# Fitting an antibody to a lysine-rich site on a tRNA deacylase

A surface crowded with lysines poses an awkward chemical problem. Each lysine ends in a positive charge that prefers water or a polar partner, yet carries that charge on a flexible, greasy stem. A binder has to accommodate both.

Here the surface was a stretch of helix and strand on the Cys-tRNA(Pro)/Cys-tRNA(Cys) deacylase from Acetobacteraceae, and the binder was an antibody Fv. Every structure and binding outcome below was computed, and none was measured in an experiment.

Target sequence: MSRHTAATHFLESQGINFTTISYDYTPQKGHVGEQAAQAIGADARCVFKTLVVKLDGDKSAFAVIPVEKRVNFKILASVLGAKKAKMMQADEAHNRTGYLSGGTTPFGSRQAMAVVIDQSAFNHDKIWINAGAQGFLACLNPHDIQKITQALSAKIAA

Starting Fv: VH: EVQLVESGAEVKKPGASVKVSCKASGYISESDTLHWVRQAPGQRLEWMGWIIPDVPLQKYSQKFQDRVTITRDTSASTAYMELSSLRSEDTAIYYCAREPYGRSSEEEYYRSMNLDYWGQGTLVTVSS VL: QSALTQPASVSGSPGQSITISCTGTSSDVGDLEFVSWFQQHPGKAPKLMLYDVSKRPSGVSSRFSGSKSGNTASLTISGLQAEDEADYYCSSYAEEVGGVFGGGTKLTVL

Folding the sequences together gives this model.
């Protein structure tokens, strides 16, 4: 039986081809995204994390970048036409998205948000991204991600 | 150590275009922003737009967006500002200036007019 | 019309302190959270004197200081010297309009 989350529900409702995998989530070790890549035996460059970013004017966005990279907040803000960008605190991110840290995904979020995906995603036929729960990933075509989220693409990972 | 060197002065007729270059040398971060600012004789400084060359990504002042194009040649470490359909009121000194990437922290950024290095300015004169 | 308002001129005597104000007129620009100040001598490019309200670039004298209260930023020059005679511009970045400069203030040293 497939595991169900708000994210998998959203992907199914959009008619998206995807597969899923579960792994043993151990947050006390740190480097949670790289941990995911090791646990599923995937190249870390193909595994992406979703971060929630606060912008000016009480706006927010999802930044989707490789698990081993960090957000270039200057480029992210600039692409979104904002003058400020910063990492959203975990409790606020949960309140806005409905997802816990380590389970954040742009799919099926409680509040609709702009999405920016790092352009390296398009170097791959498929990427791994969180599927709306800790230790739960989806594998899908990044062009499908862009279509269903209307994501912007830019070099936002450093 | 950082230097911004602009192209030489130009004399143009109304209706023509001008393309000013700005060559950067010294330590430049891949995410530095180059701004274009002009100043007509006896007037205030006026922001025209910026480019992040390595992306590239641009933003233009609404006043100039129909006539200005900002580009780059990354192999030459050079940015360009082209202003078309010139009028006599476009007579001004045109500056390029750098906004450094400069981290406030690893988890935040804000854009500001922290223009720490300026080109020497390029005088563009528009007359018949 | 400029969203940043400066006095057209200020004057002072050598050794005195003077202050140049910069007032924002819209909510974008009015908070002045990241205001910069530029000094410009005749025929020269502007020089950054302060950024982020009160931070000095390397090589700028500690005689130049900055502050902000509400929608007004201030540049203060203490121990005024003849070479401080110049035009001074405040500047901020606004989400909708981009970079904004004040109208400039001519400082005269008497």
């Amino acid at each position: 039986m497939s595991r169900h989350t708000a994210a998998t529900h959203f992907l199914e409702s959009q008619g998206i081809n995807f597969t899923t995998i579960s792994y043993d989530y151990t947050p006390q070790k740190g480097h949670v995204g790289e941990q995911a890549a090791q646990a599923i035996g995937a190249d870390a460059r193909c595994v992406f994390k979703t971060l929630v970013v606060k912008l000016d004017g009480d706006k927010s966005a999802f930044a989707v970048i490789p698990v081993e990279k960090r957000v270039n907040f200057k480029i992210l803000a600039s692409v979104l036409g904002a003058k400020k960008a910063k990492m959203m605190q975990a409790d606020e991110a949960h309140n806005r998205t409905g997802y816990l840290s380590g389970g954040t995904t742009p799919f099926g979020s409680r509040q609709a948000m702009a999405v920016v995906i790092d352009q390296s995603a398009f170097n791959h036929d498929k990427i791994w991204i969180n599927a709306g729960a800790q230790g739960f990933l989806a594998c899908l075509n990044p062009h499908d991600i862009q279509k269903i989220t209307q994501a912007l693409s830019a070099k936002i990972a450093a | 150590e950082v230097q911004l060197v602009e192209s030489g002065a130009e004399v143009k007729k109304p209706g023509a275009s001008v393309k000013v270059s700005c060559k950067a040398s010294g330590y430049i971060s891949e995410s530095d922003t180059l701004h274009w600012v002009r100043q007509a004789p006896g007037q205030r400084l006026e922001w025209m737009g910026w480019i992040i060359p390595d992306v590239p990504l641009q933003k233009y002042s609404q006043k100039f967006q129909d006539r200005v194009t900002i580009t780059r040649d990354t192999s030459a470490s050079t940015a360009y500002m082209e202003l078309s359909s010139l009028r006599s009121e476009d007579t001004a000194i045109y500056y390029c200036a750098r906004e450094p990437y400069g981290r406030s922290s690893e988890e935040e950024y804000y854009r500001s007019m922290n223009l720490d290095y300026w080109g020497q300015g390029t005088l563009v004169t528009v007359s018949s | 019309q400029s969203a940043l308002t400066q006095p057209a001129s200020v004057s002072g005597s050598p050794g005195q302190s003077i202050t140049i104000s910069c007032t924002g007129t819209s909510s974008d620009v009015g908070d002045l959270e990241f205001v910069s100040w530029f000094q410009q001598h005749p025929g020269k490019a502007p020089k950054l004197m302060l950024y982020d309200v009160s931070k000095r670039p390397s090589g700028v004298s500690s005689r130049f200081s900055g502050s902000k209260s509400g929608n007004t930023a201030s540049l203060t020059i203490s121990g005024l010297q003849a070479e401080d005679e110049a035009d001074y511009y405040c500047s901020s970045y606004a989400e909708e309009v981009g970079g904004v400069f004040g109208g400039g203030t001519k400082l005269t040293v008497l």

A script chose the mutations and applied each set to the best design so far, the template. Antibody residues are marked VH or VL and numbered sequentially along each chain. Residues without a chain label belong to the target.

## VH I52F

After VH I52F, the predicted affinity for the target was higher. The isoleucine in CDR-H2 had only grazed Lys74 and Ser78 on the target helix, whereas phenylalanine settled against both and against Ile75. The broader ring probably filled space that isoleucine had left open.

Nearby, VH Thr33 gained packing against Lys74, VH Pro100 a backbone hydrogen bond to it, and VH Tyr101 a hydrogen bond to the Phe73 backbone. This mutant became the template.

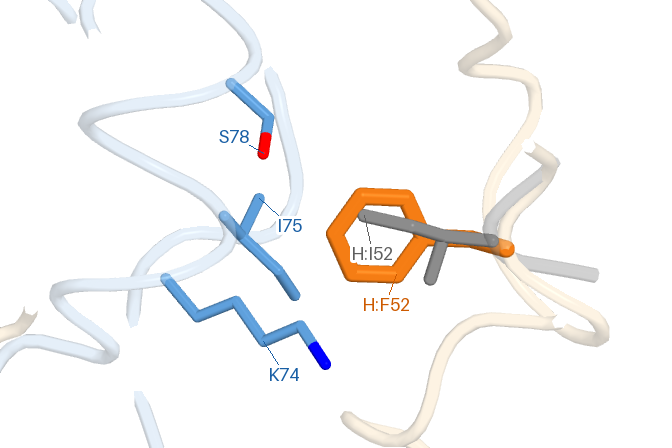
VH I52F beside Lys74, Ile75 and Ser78, with the old side chain in gray, the new one in orange and target residues in blue. Only one of the repeated predictions is pictured each time, with dashes for its possible hydrogen bonds; the discussion ignores those that don't recur across predictions.

## VH L34I, E107Y, N114M and VL E33D

Owing to VH L34I, E107Y and N114M with VL E33D, the modelled complex weakened greatly. Tyrosine at VH 107 kept the backbone hydrogen bond and packing with Met87, while VH 34 and 114 had no lasting target contact before or after.

VL Asp33 lost the glutamate's salt bridge to Lys84, plausibly because it was shorter. The recently gained hydrogen bonds from VH Pro100 and VH Tyr101 also vanished. No single mutation could be blamed, and the set was dropped.

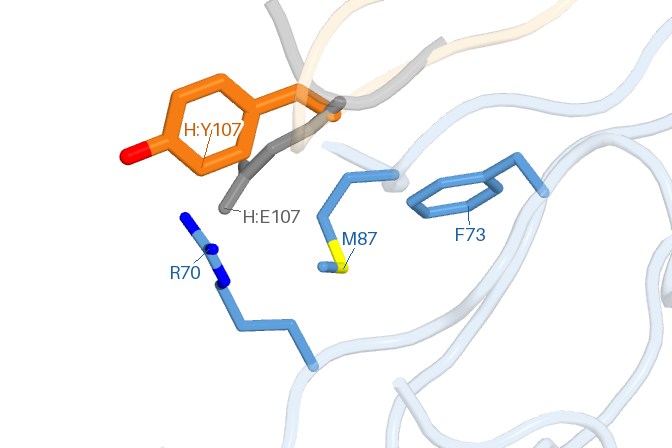
VH E107Y with target Arg70, Phe73 and Met87.

## VH Y109F, Y110E, N114M and VL E95A

Next came VH Y109F, Y110E and N114M with VL E95A, and predicted affinity improved. In CDR-H3, VH Tyr110 had rested against Lys84. Glutamate lay against both Lys83 and Lys84 and formed a salt bridge with Lys83. Alanine at VL 95 removed a negative charge near Asp56. Both changes made electrostatic sense, though neither was tested alone.

VH Phe109 kept its contacts with Phe73, Lys74 and Ala85 but left Ala77, and VH Met114 stayed off the target. The VL Glu33 salt bridge, the VH Tyr101 hydrogen bond and VH Arg111's packing against Lys83 were lost. All four mutations entered the template.

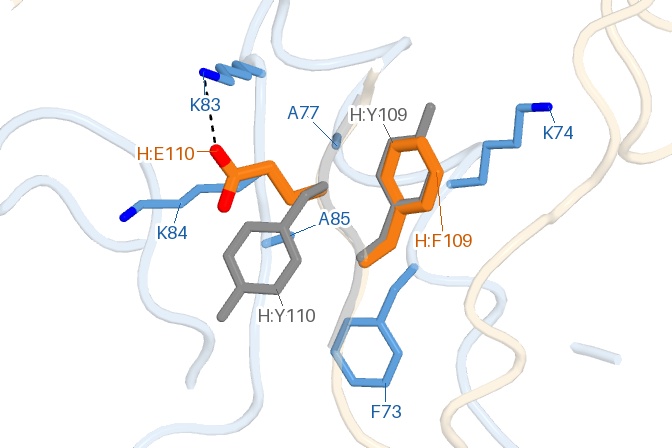
VH Y109F and Y110E with target Phe73, Lys74, Ala77, Lys83, Lys84 and Ala85.

## VH W50S

Predicted affinity for the VH W50S mutant went down sharply. The CDR-H2 tryptophan had leaned on Ser78, and with serine the antibody could no longer be placed reliably on the target. The large ring may have both covered the helix and supported neighboring loops. Tryptophan stayed.

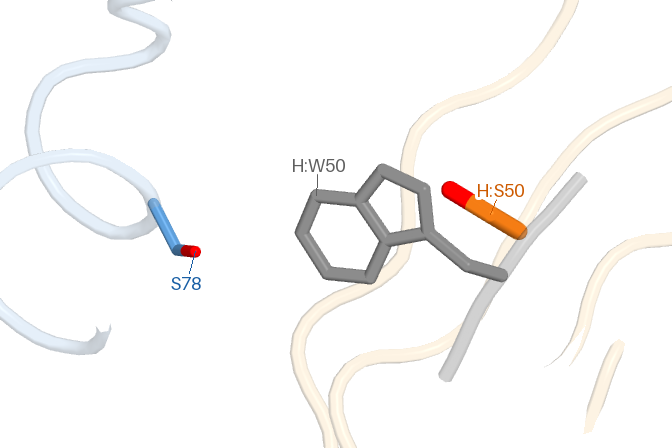
VH W50S with target Ser78.

## VH W50F, P100R, Y101D and F109D

The VH W50F, P100R, Y101D and F109D mutant fell far short of the template in predicted binding. The original residues had engaged Phe73, Lys74, Ser78 and Ala85, but the mutant gave no dependable binding arrangement to compare. Aspartates near Lys74 might look attractive, yet these replaced aromatic packing surfaces. That loss was one possible cause among several, and the set was discarded.

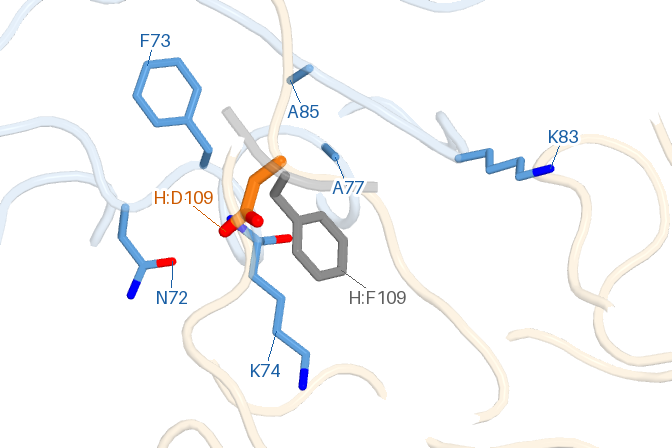
VH F109D, with the mutant laid onto the template's pose, near target Asn72, Phe73, Lys74, Ala77, Lys83 and Ala85.

## VH G102N, E107N and F109Y

After VH G102N, E107N and F109Y, the computed affinity was higher. These CDR-H3 positions changed little at the interface. VH 102 still made no regular contact, VH Asn107 held Met87 as glutamate had, and the restored VH Tyr109 matched phenylalanine's contacts with Phe73, Lys74 and Ala85.

VH Tyr101 regained its hydrogen bond to the Phe73 backbone, but the contacts otherwise left the gain unexplained. All three mutations were carried forward.

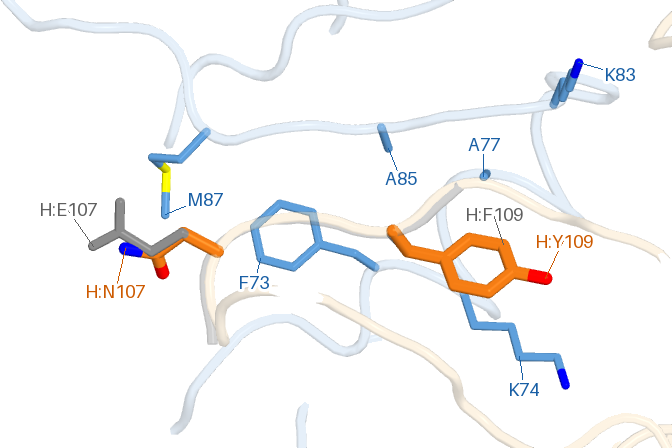
VH F109Y and E107N with target Phe73, Lys74, Ala77, Lys83, Ala85 and Met87.

## VH D32Y, V55I and E99F

Owing to VH D32Y, V55I and E99F, the predicted complex became much weaker. VH Glu99 had held Lys74 through a salt bridge and a backbone hydrogen bond, and phenylalanine made neither. VH Tyr32 lost the aspartate's faint contact with the same lysine.

Polar links from VH Glu30 to Lys155, VH Ser31 to Asn72 and VH Thr33 to Lys74 also disappeared. Added packing, including VH Ile55 against Ile75, apparently could not compensate. The template was kept.

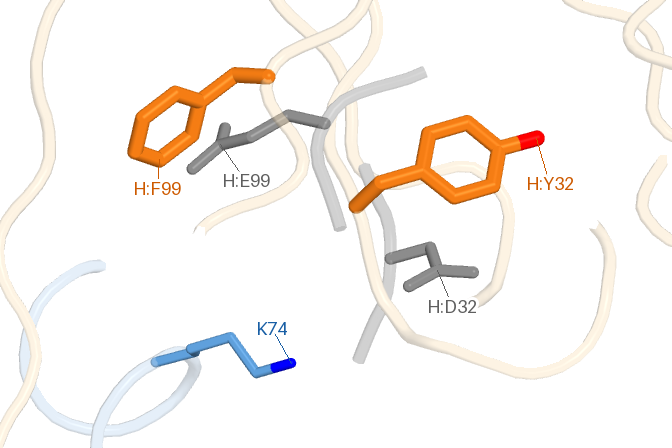
VH E99F and D32Y with target Lys74.

## VL Y93R

The next mutation was VL Y93R, and predicted affinity worsened severely. The CDR-L3 tyrosine had made a backbone hydrogen bond to Lys83, while the mutant yielded no trustworthy complex. A positive charge beside this lysine was probably unwelcome, although losing the ring could also have mattered. Tyrosine was retained.

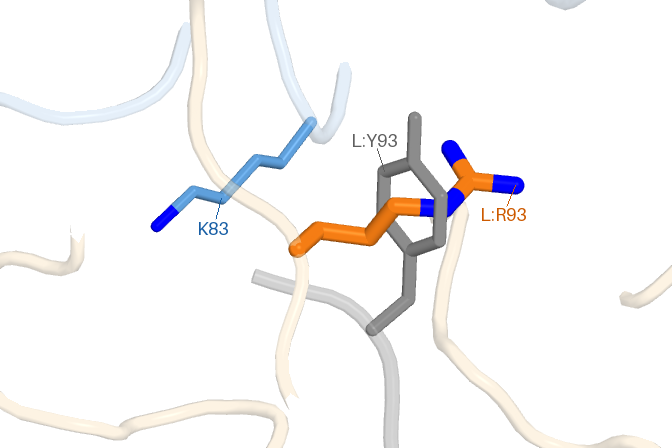
VL Y93R with target Lys83.

## VH F52Y, Y101A, Y109I and VL D28I

Predicted affinity for the mutant combining VH F52Y, Y101A and Y109I with VL D28I dropped steeply. VH Tyr52 kept Lys74 but let go of Ile75 and Ser78, and VH Ala101 lost the tyrosine's contacts altogether. VH Ile109 held Phe73 and Ala85 but no longer Lys74, while VL Ile28 lost a glancing contact with Lys83.

VH Asp54 gained a salt bridge to Lys74, but VH Glu30 and VH Ser31 lost their polar links. Thinner coverage of the helix was a plausible cause, and none of these mutations was kept.

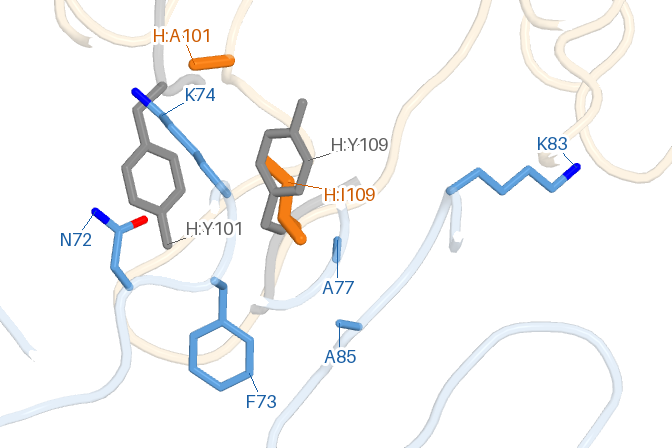
VH Y109I and Y101A with target Asn72, Phe73, Lys74, Ala77, Lys83 and Ala85.

## VH F52Y, N107T and Y109W

The VH F52Y, N107T and Y109W mutant underperformed the template in modelled binding. VH Tyr52 preserved the packing and added hydrogen bonds to Ser78 and the Lys74 backbone. VH Thr107 still held Met87, and VH Trp109 extended to Ala77.

VH Pro100 lost its hydrogen bond to Lys74, but the interface otherwise looked richer, so the contacts did not readily explain the decline. The template stood.

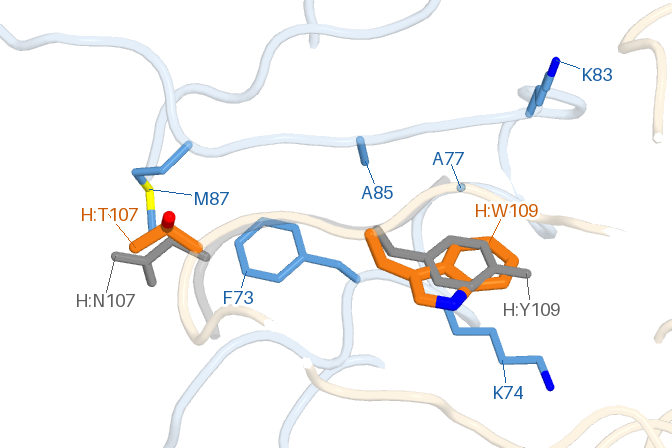
VH Y109W and N107T with target Phe73, Lys74, Ala77, Lys83, Ala85 and Met87.

## VH Y101I, Y109W and E110L

After VH Y101I, Y109W and E110L, the expected affinity was much lower. VH Leu110 still lay against Lys83 and Lys84 but could not form glutamate's salt bridge. VH Ile101 lost the bond to Phe73 and only brushed Lys74, while VH Trp109 again reached Ala77.

VL Asp28 and VL Glu33 picked up salt bridges to Lys83 and Lys84 respectively, so lost charge pairing was at best a partial explanation. The mutant was set aside.

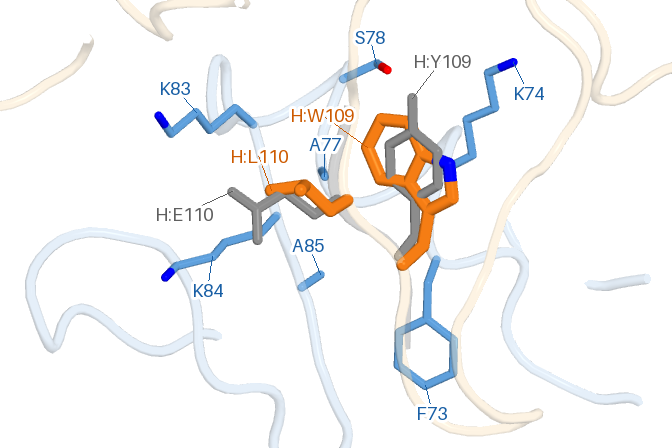
VH Y109W and E110L with target Phe73, Lys74, Ala77, Ser78, Lys83, Lys84 and Ala85.

## VH S31D, N107V, E108W and R111E

Owing to VH S31D, N107V, E108W and R111E, the computed complex weakened drastically, and its geometry became uncertain. VH Ser31 had hydrogen-bonded to Asn72 and Lys74, VH Asn107 had paired with Met87, and VH Glu108 had formed a salt bridge with Lys86.

VH Arg111 had sat near the like charge of Lys74, but it had also bonded to Ser78 and the Lys83 backbone. Any relief from reversing its charge was presumably outweighed by losses across the set, which was rejected.

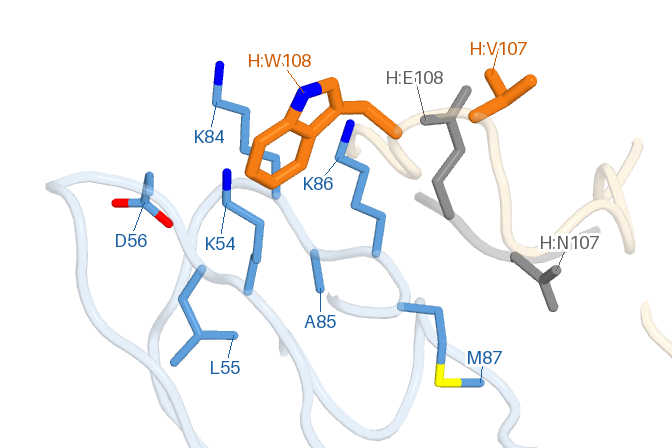
VH E108W and N107V with target residues including Asp56, Lys84, Ala85, Lys86 and Met87.

## VH Y109N

VH Y109N was tried alone, and predicted affinity worsened greatly. Asparagine still touched Phe73 and Lys74 and kept the backbone bond to Ala85. However, VH Thr33 lost its hydrogen bond and packing with Lys74.

The six-membered ring may have buried more surface and helped hold the lysine in place. New packing by VL Tyr93 on Lys83 and VL Ala95 on Ala82 did not rescue the mutant, so tyrosine stayed.

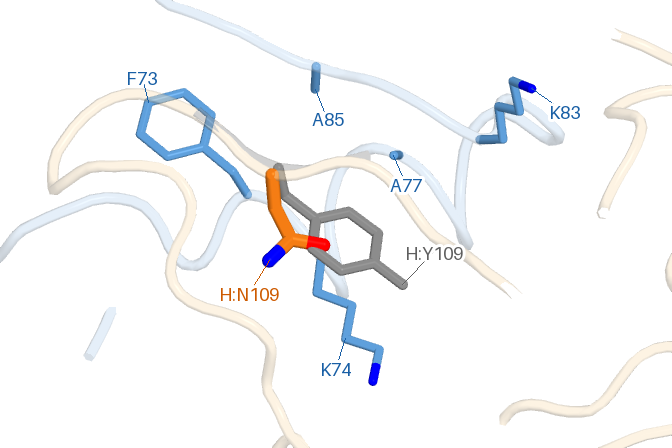
VH Y109N with target Phe73, Lys74, Ala77, Lys83 and Ala85.

## VH D32N, V55A and Y109W

Predicted affinity for the VH D32N, V55A and Y109W mutant went far down. VH Asn32 skimmed Lys74 as aspartate had, VH Ala55 lost valine's light touch on Ile75, and VH Trp109 added Ala77.

Elsewhere, VH Glu30 lost its salt bridge to Lys155, VH Ser31 its bond to Asn72, and VH Thr33 its packing against Lys74. This suggested a disturbed CDR-H1, though the responsible mutation was not isolated. The template was unchanged.

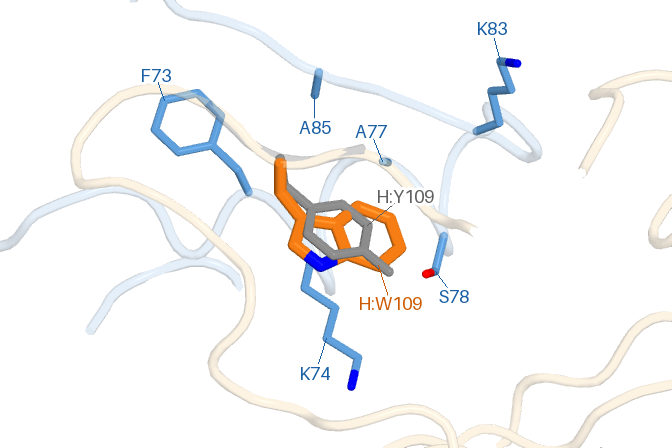
VH Y109W with target Phe73, Lys74, Ala77, Ser78, Lys83 and Ala85.

## VH Y101S

The VH Y101S mutant roughly matched the template in predicted binding. Serine gave up the hydrogen bond to the Phe73 backbone and most of the contact with Lys74, which implied that these interactions contributed little on balance. With no clear gain, the template kept tyrosine.

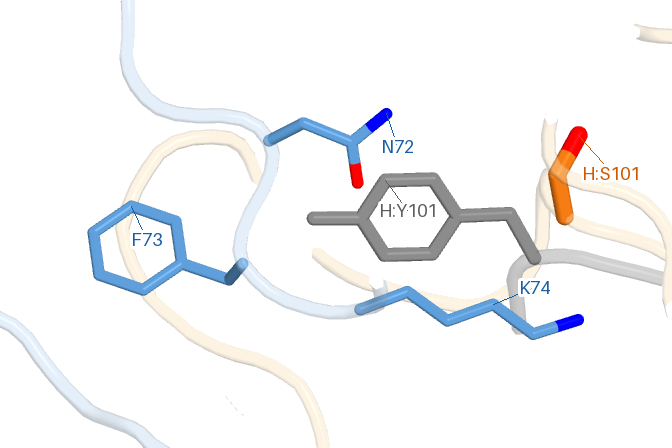
VH Y101S with target Asn72, Phe73 and Lys74.

## VH L57I

After VH L57I, the modelled affinity was about the same. Isoleucine in CDR-H2 covered Ser78 and Val79 just as leucine had, and VL Tyr93 gained packing against Lys83. This patch seemed indifferent to where the hydrophobic side chain branched. Leucine remained.

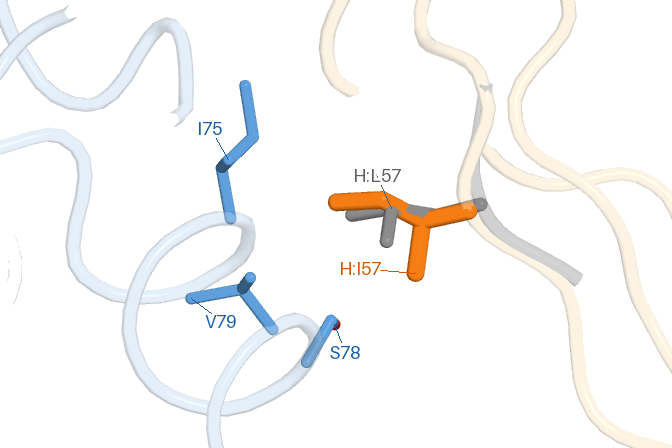
VH L57I with target Ile75, Ser78 and Val79.

## VL D28W

With VL D28W, the predicted complex held about as well as before. The CDR-L1 aspartate had scarcely reached Lys83, and tryptophan made no persistent contact. The position probably lay too far out for the added bulk to matter, and the mutation was not adopted.

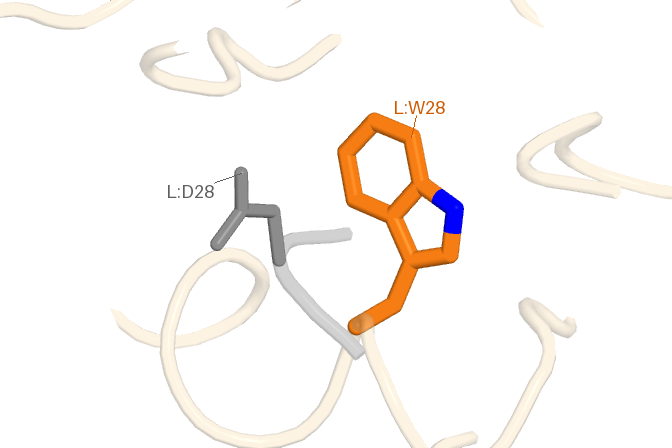
VL D28W, with the old binder laid onto the new pose and no target residue close enough to draw.

## The resulting design

The best design overall was the template established by VH G102N, E107N and F109Y. It differed from the start by VH I52F, G102N, E107N, Y110E and N114M, plus VL E95A. Its predicted binding was far better than the starting Fv's, and its interface was modelled with confidence.

Final Fv: VH: EVQLVESGAEVKKPGASVKVSCKASGYISESDTLHWVRQAPGQRLEWMGWIFPDVPLQKYSQKFQDRVTITRDTSASTAYMELSSLRSEDTAIYYCAREPYNRSSENEYERSMMLDYWGQGTLVTVSS VL: QSALTQPASVSGSPGQSITISCTGTSSDVGDLEFVSWFQQHPGKAPKLMLYDVSKRPSGVSSRFSGSKSGNTASLTISGLQAEDEADYYCSSYAAEVGGVFGGGTKLTVL

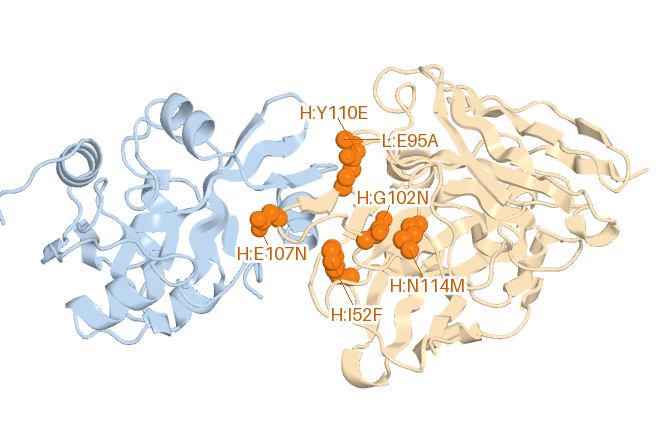
The whole final complex, with the target in pale blue, the binder in pale orange and side chains that differ from the start as orange spheres.

## What this target wants from a binder

On the helix, the predictions favored aromatic cover: tryptophan at VH 50, phenylalanine at VH 52, and tyrosine or phenylalanine at VH 109. Single mutations supported the importance of each position. Tyrosine at VH 52 and tryptophan at VH 109 appeared only in poorer mutants, always alongside other changes.

Around Lys74, the favored designs combined that packing with polar partners at VH Ser31, Thr33 and Glu99. Their CDR-H3 also paired backbone to backbone with Met87, Ala85 and Lys83 through VH 107, 109 and 111. Glutamates at VH 30, 106, 108 and 110 met Lys155, Arg70, Lys86 and Lys83 respectively, although their individual value was not isolated.

The predictions tolerated serine at VH 101, isoleucine at VH 57 and tryptophan at VL 28. They disfavored small polar residues at VH 50 or 109, arginine in place of VL Tyr93, and sets of mutations that loosened CDR-H1's polar contacts. Overall, they favored a binder that offered the lysines both rings to lie against and acidic partners for their charges.